# Mutating a minibinder against an inhibitor I9 domain

A loop leucine, flanked by serine and isoleucine, marks the site that an 88-residue minibinder covers on its target, an inhibitor I9 domain-containing protein from Saccharomycetales. All structures and outcomes here are model predictions, not experimental measurements.

Target sequence: MAGKSFIVTLKESAPDAQVAQFKRSINELGGAITHEFSLIKGYTVKLPEELHINKLKEGFNPIIANVEEDKEVHTQN

Starting binder: NLKAALRRVLLREIGPVSKRALIDSITRAMSRALGRDEREIRREVSRLFNEALRKFGIGGHLSGDSELSFATRLKVTDEIYKKVVAAQ

Predicted starting complex, target first:
């Protein structure tokens, strides 16, 4: 299964318009938001290629608070 | 409000946070926000915590002393919040 997942946290101050643009850019890259957190502006993002996370970081740097790889734990259960 | 209280729990932790410490912090925050008994709330938080771990496939062998990454803390705290709101 191709692709990597990341947890991307946006700054609380991020304008709603830029958050919406961030979400659209993920879809344009062929990725998907697989989970949206309620307590903070955070998203689990699955991208078809690891290089795409760098494009997101560059394009949205002013509103990104953190990016972590969401390493898939053993999901055989 | 409950959302603000739990966000503060999630974002205030600078150093390592154990499973026990996180459950304690969530319990206190929820008890104050909901005006309910801490013992009752702790039982529910513990149950929801374990359910969240299973939902996200996070190791089923965590002890109370296990240190939790920010990603794990975010996943479990957010899931507990969602479940509590849904039950209200």
């Amino acid at each position: 299964m191709a692709g990597k997942s990341f947890i991307v946290t946006l700054k609380e101050s991020a304008p709603d318009a830029q958050v919406a643009q961030f979400k659209r850019s993920i879809n344009e890259l062929g990725g998907a938001i697989t989970h949206e957190f309620s307590l903070i502006k955070g998203y689990t993002v699955k991208l078809p290629e690891e290089l795409h996370i760098n494009k997101l970081k560059e394009g949205f740097n002013p509103i990104i608070a953190n990016v972590e790889e969401d390493k898939e734990v053993h999901t055989q259960n | 409000n409950l959302k603000a209280a739990l966000r503060r729990v999630l974002l205030r932790e600078i150093g390592p946070v154990s499973k026990r410490a996180l459950i304690d912090s969530i319990t206190r925050a929820m008890s104050r926000a909901l005006g309910r008994d801490e013992r009752e709330i702790r039982r529910e938080v513990s149950r929801l915590f374990n359910e969240a771990l299973r939902k996200f496939g996070i190791g089923g062998h965590l002890s109370g002393d296990s240190e939790l990454s920010f990603a794990t803390r975010l996943k479990v705290t957010d899931e507990i919040y969602k479940k509590v709101v849904a039950a209200q």

Each trial is compared with the parent sequence, the best design so far, and its mutations are carried forward only if they improve on it. Residues belong to the binder unless identified as the target's.

## R7W and F56Q

R7 in helix 1 hydrogen-bonds to the target's L39 backbone and touches target I40. F56 in helix 3 rests against target H35. How do R7W and F56Q affect the bound state?

It is predicted to be destabilised. W7 contacts target E12, I40 and K41 without the backbone bond, and Q56 has no steady partner. Either loss could contribute.

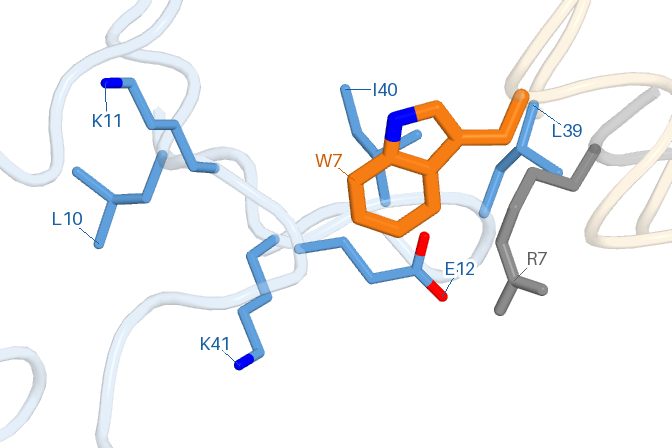
R7W beside target E12, L39, I40 and K41, with the old side chain gray, the new one orange and target residues blue. Here and below, any dashes link polar atoms that lie close in one sampled model; a bond that most other predictions lack is treated as absent in the text.

## K75Q and D78L

In helix 4, K75 forms a salt bridge with target D70, while D78 hydrogen-bonds to the target backbone at S38 and L39. Both touch target F37. Is it true that K75Q and D78L impair recognition?

Yes, predicted recognition is severely impaired, and the binder cannot be placed reliably. Removing both the salt bridge and the backbone-binding carboxylate probably explains this.

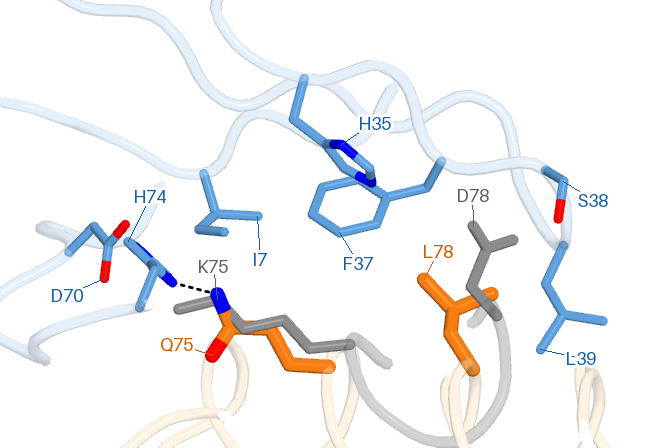
K75Q and D78L near target F37, S38, L39 and D70.

## L10V and G59H

L10 in helix 1 contacts target I40, while loop residue G59 has no steady partner. Do L10V and G59H improve affinity?

No, predicted affinity is steady. V10 grazes target L39 and H59 grazes target Q76, suggesting that leucine's full reach is dispensable here.

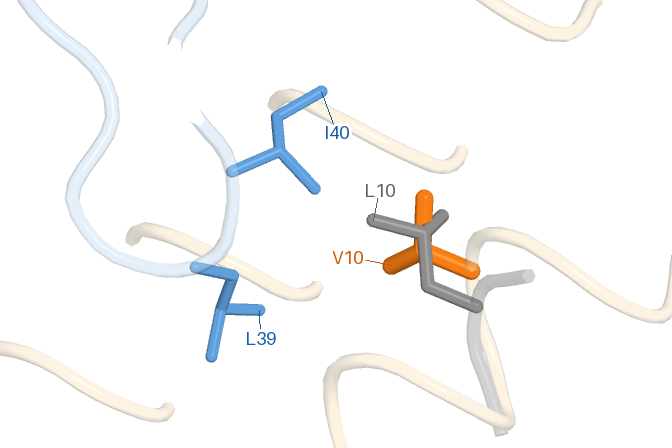
L10V beside target L39 and I40.

## L74F and K75W

L74 in helix 4 sits against target F37 and I40, beside K75 and its salt bridge. Do L74F and K75W leave the target bound more firmly?

No, far less firmly in the prediction, with no reliable bound arrangement. Crowding by two aromatic rings, the lost charge, or both may be responsible.

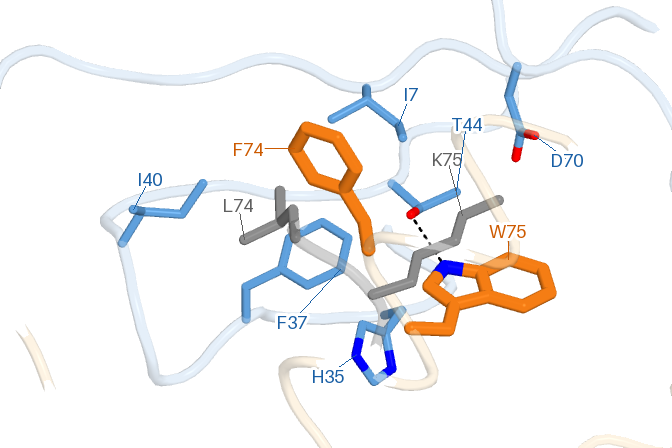
L74F and K75W near target F37, I40 and D70.

## E51Q and S66A

Neither E51 in helix 3 nor loop residue S66 steadily touches the target. With E51Q and S66A, does the binder hold on any differently?

Not really; the modelled hold is much the same, probably because both positions remain outside the interface.

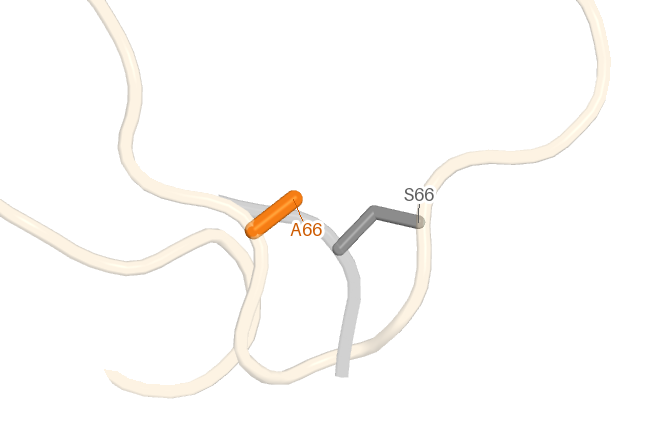
S66A, with no target residue close enough to draw.

## F70K and Y81W

In helix 4, F70 brushes target T9, I40 and E68, and Y81 covers target S38 and L39. Do F70K and Y81W leave affinity intact?

No, predicted affinity drops. K70 lies against target E68, W81 keeps the tyrosine's partners, and L74 loses target I40. Poorer nonpolar cover of that isoleucine may be the cost.

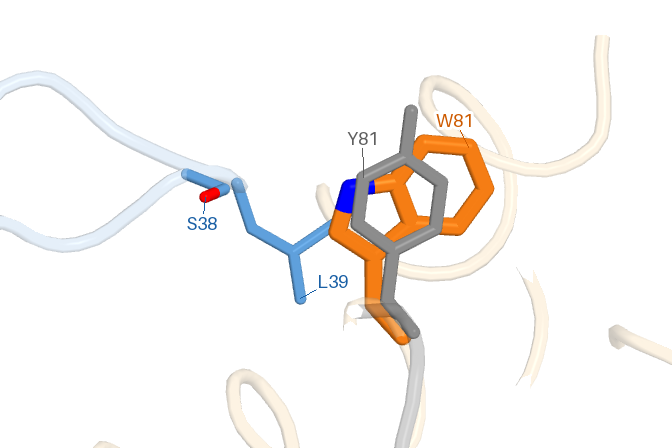
Y81W beside target S38 and L39.

## L11Q and K82R

L11 in helix 1 touches target I40. K82 in helix 4 hydrogen-bonds to target H35 and the target's E36 backbone. What do L11Q and K82R do to the bound state?

Its computed stability is essentially unaltered. Q11 skims target E12 and I40, while R82 hydrogen-bonds to target S38, perhaps offsetting the lost bonds.

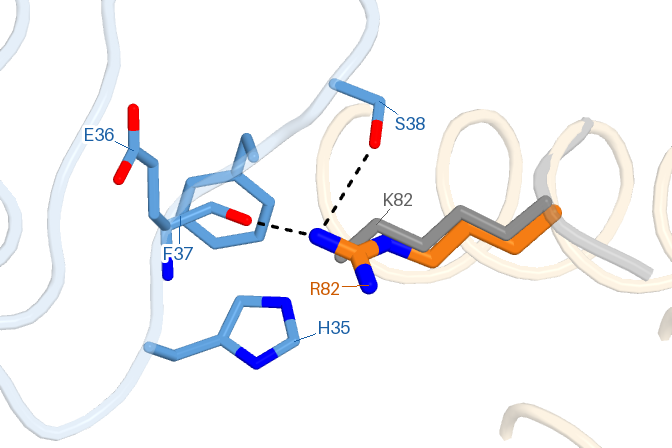
K82R near target H35, E36 and S38.

## R7S and L11S

R7 and L11 both lean on target I40, and R7 bonds to the target's L39 backbone. Would R7S and L11S impair recognition?

No, predicted recognition stays steady. S11 loses contact, but S7 retains the backbone bond, which may matter more than bulk.

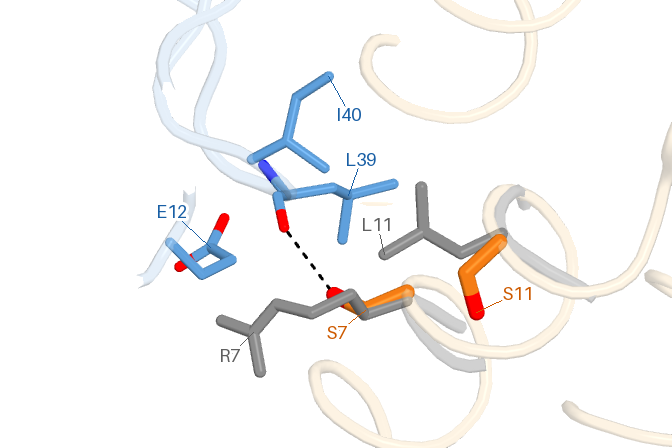
R7S and L11S near target E12, L39 and I40.

## S63P and K82V

Loop residue S63 has no steady partner, whereas K82 reaches target H35, E36 and S38. Do S63P and K82V raise affinity?

No, computed affinity hardly moves. P63 stays clear and V82 only brushes target S38, so the lysine's hydrogen bonds appear dispensable.

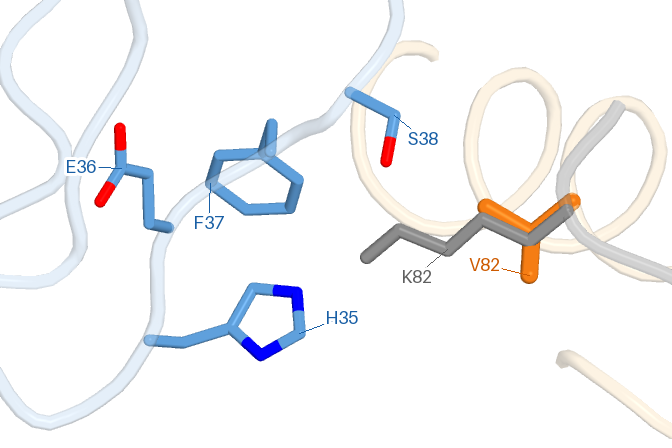
K82V near target H35, E36 and S38.

## I58M and L74Q

Loop residue I58 makes no lasting contact, while L74 meets target F37 and I40. Is the target held more firmly after I58M and L74Q?

No, about as firmly in the model. M58 remains unengaged. Q74 keeps both partners and hydrogen-bonds to target T9, which may compensate for placing a polar group among nonpolar ones.

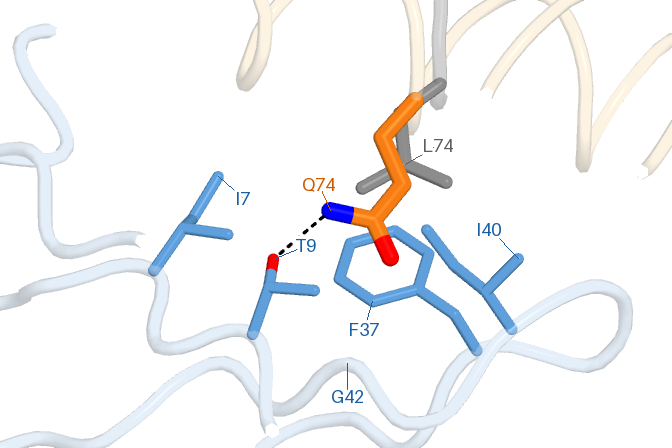
L74Q near target T9, F37 and I40.

## K3M and L74A

K3 in helix 1 bonds to the target's S38 backbone and touches target L39. L74 spans target F37 and I40. Do K3M and L74A change the binder's hold?

Yes, it is predicted to loosen. M3 only grazes target S38 and L39, and A74 keeps target F37 but loses target I40. Methionine's lack of a side-chain donor and alanine's short reach are both plausible causes.

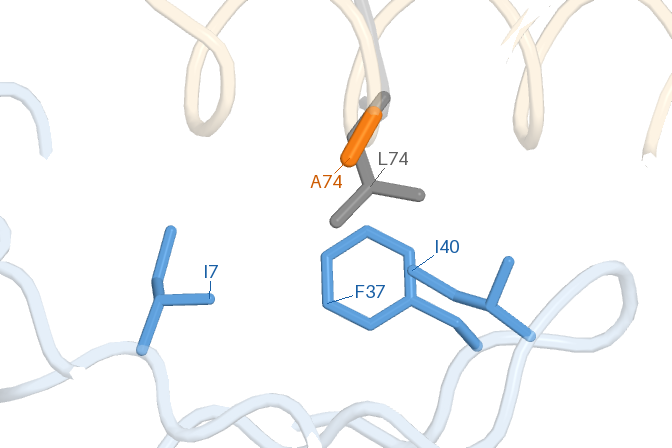
L74A near target I7, F37 and I40.

## F56Q and L74F

F56 rests on target H35, and L74 on target F37 and I40. Does affinity survive F56Q and L74F intact?

No, modelled affinity falls. Q56 merely skims target E72, and F74 meets target T9 and I40. Losing contact with both target rings, H35 and F37, may explain the drop.

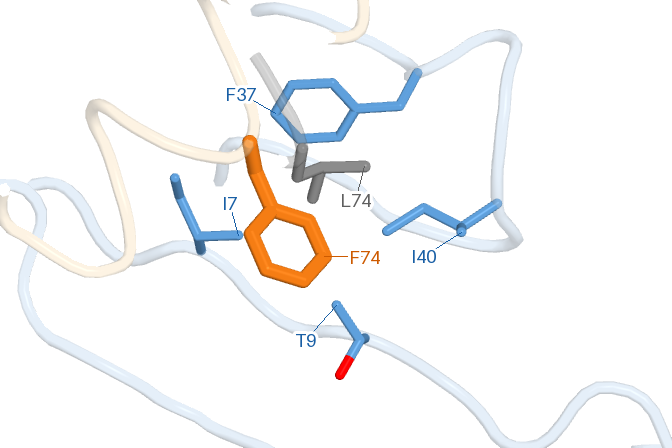
L74F near target T9, F37 and I40.

## L6I and L74F

L6 in helix 1 touches target L39, while L74 contacts target F37 and I40. How does the bound state respond to L6I and L74F?

It is predicted to be greatly destabilised. Both new residues keep their partners, though K3 loses its backbone bond and T77 loses target L39. The contacts do not readily explain so large a drop.

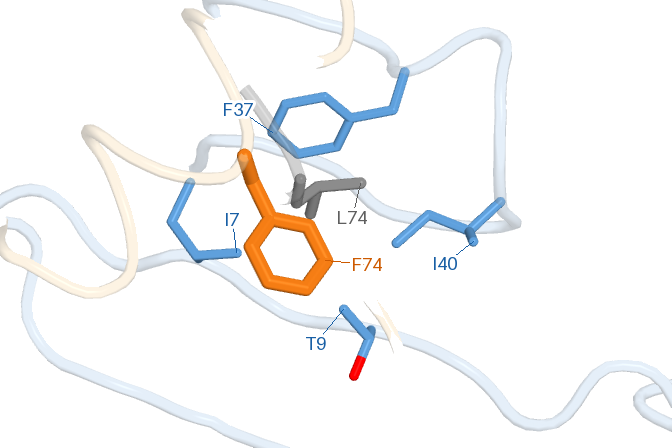
L74F beside target I7, F37 and I40.

## K3R and I14Y

K3 bonds to the target's S38 backbone and touches target L39, while loop residue I14 has no steady partner. Is it true that K3R and I14Y impair recognition?

No, predicted recognition improves, and both mutations enter the parent sequence. R3 preserves the lysine's contacts, while Y14 reaches target strand residues A65 and N66. The ring may usefully widen the interface, although neither mutation is tested alone.

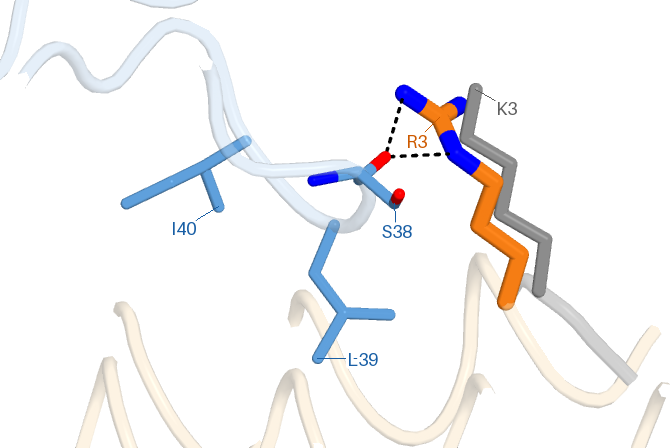
K3R near target S38, L39 and I40.

## F56W and F70Y

In the new parent sequence, F56 has no steady partner and F70 lies against target T9 and I40. Do F56W and F70Y improve affinity?

Yes, predicted affinity improves, and both are carried forward. W56 covers target H35 and F37, while Y70 retains the phenylalanine's partners. Added aromatic packing is a plausible reason, but this pair does not separate the contributions.

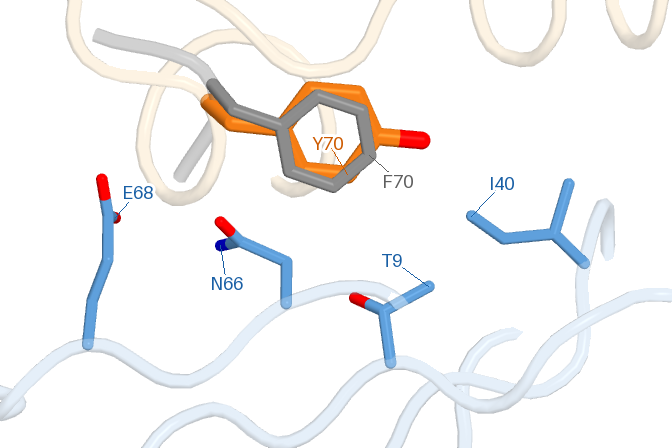
F70Y near target T9, I40, N66 and E68.

## R7F and K75S

R7 now forms a salt bridge with target E12 alongside its backbone bond, and K75 pairs with target D70. Do R7F and K75S secure the target more firmly?

No, predicted binding is far weaker. The binder shifts, with F7 against target E12 and I40, and S75 just grazing target F37 and V73. Losing two salt bridges and a backbone bond probably lets it slip.

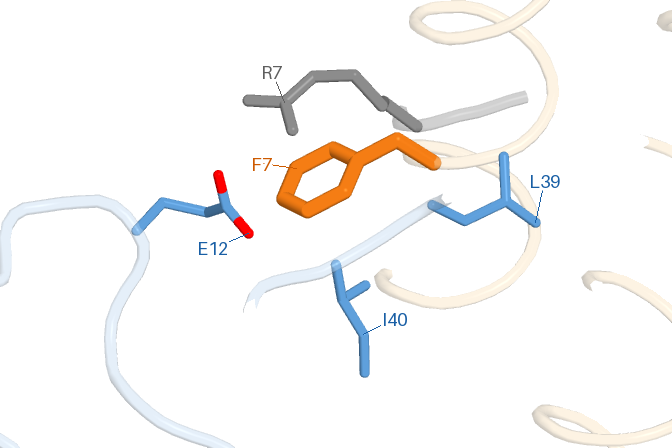
R7F near target E12, L39 and I40.

## R7Q and V76I

R7 engages target E12 and L39, while V76 in helix 4 has no steady partner. Does the binder hold on differently with R7Q and V76I?

Yes, its computed hold weakens. I76 stays clear, and Q7 keeps the backbone bond but cannot form the salt bridge. Charge may matter more now than when serine was tolerated, since that earlier parent sequence lacked the bridge.

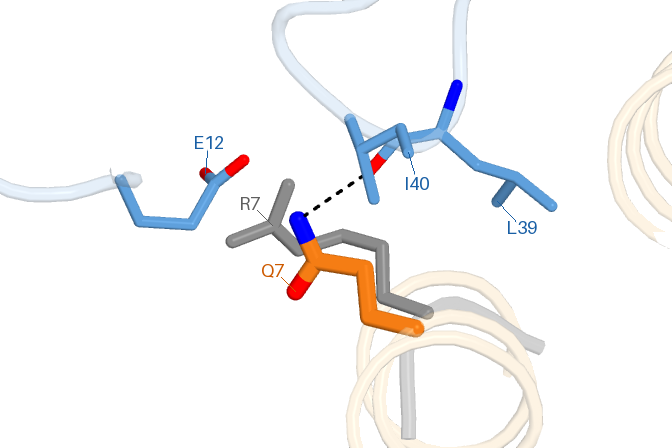
R7Q near target E12, L39 and I40.

## E51Q and T77I

E51 lies outside the interface, and T77 in helix 4 brushes target L39. Do E51Q and T77I preserve affinity?

No, predicted affinity drops. I77 presses against target L39, while L6, L10 and D78 lose their packing there. Since E51Q was tolerated earlier, crowding by isoleucine seems the likelier cause.

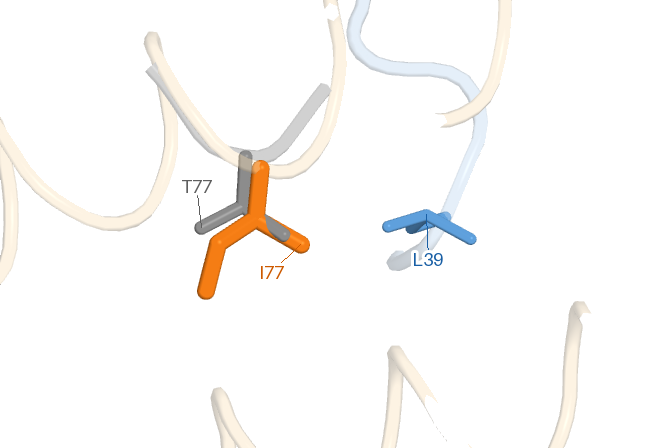
T77I beside target L39.

## Y70F and T72R

Y70 contacts target T9 and I40, while T72, also in helix 4, has no steady partner. What is the impact of Y70F and T72R on the bound state?

Its predicted stability is about the same, so neither mutation is kept. F70 retains both partners, and R72 forms a salt bridge with target E72. The hydroxyl may matter little, or the new bridge may offset its loss.

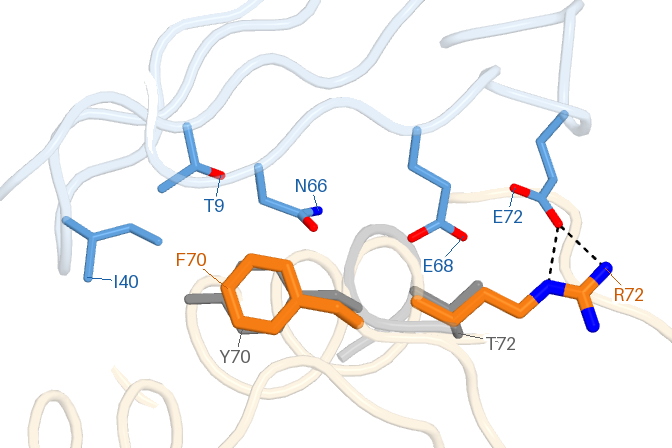
Y70F and T72R near target T9, I40 and E72.

## The final design

The best design carries K3R, I14Y, F56W and F70Y. It is predicted to bind far better than the start, with a confidently modelled interface.

Final sequence: NLRAALRRVLLREYGPVSKRALIDSITRAMSRALGRDEREIRREVSRLFNEALRKWGIGGHLSGDSELSYATRLKVTDEIYKKVVAAQ

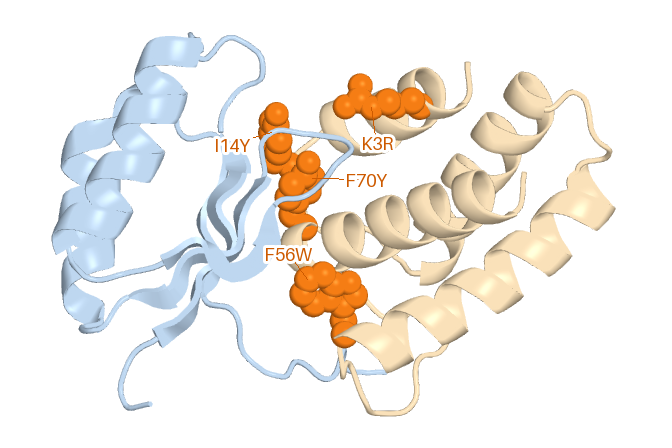
The final complex, with the target pale blue, the binder pale orange and the side chains changed from the start as orange spheres.

## What this target wants from a binder

The predictions favor nonpolar cover of the target loop from F37 to I40, supplied by binder L6, L10, L11, L74 and Y81, together with hydrogen bonds to its backbone from R3, R7 and D78. They also favor positive charges at binder positions 7 and 75, facing target E12 and D70. Aromatic side chains extend this core: Y14 at target A65, W56 at target H35 and F37, and tyrosine or phenylalanine at position 70 against target T9 and I40.

Position 74 appears to suit a medium-sized side chain, leucine or glutamine, while position 82 is permissive. The predictions disfavor variants with phenylalanine or alanine at 74, aromatics at 7, glutamine at 56, isoleucine at 77, or replacements of K75 or D78, though each of these warnings rests on paired mutations.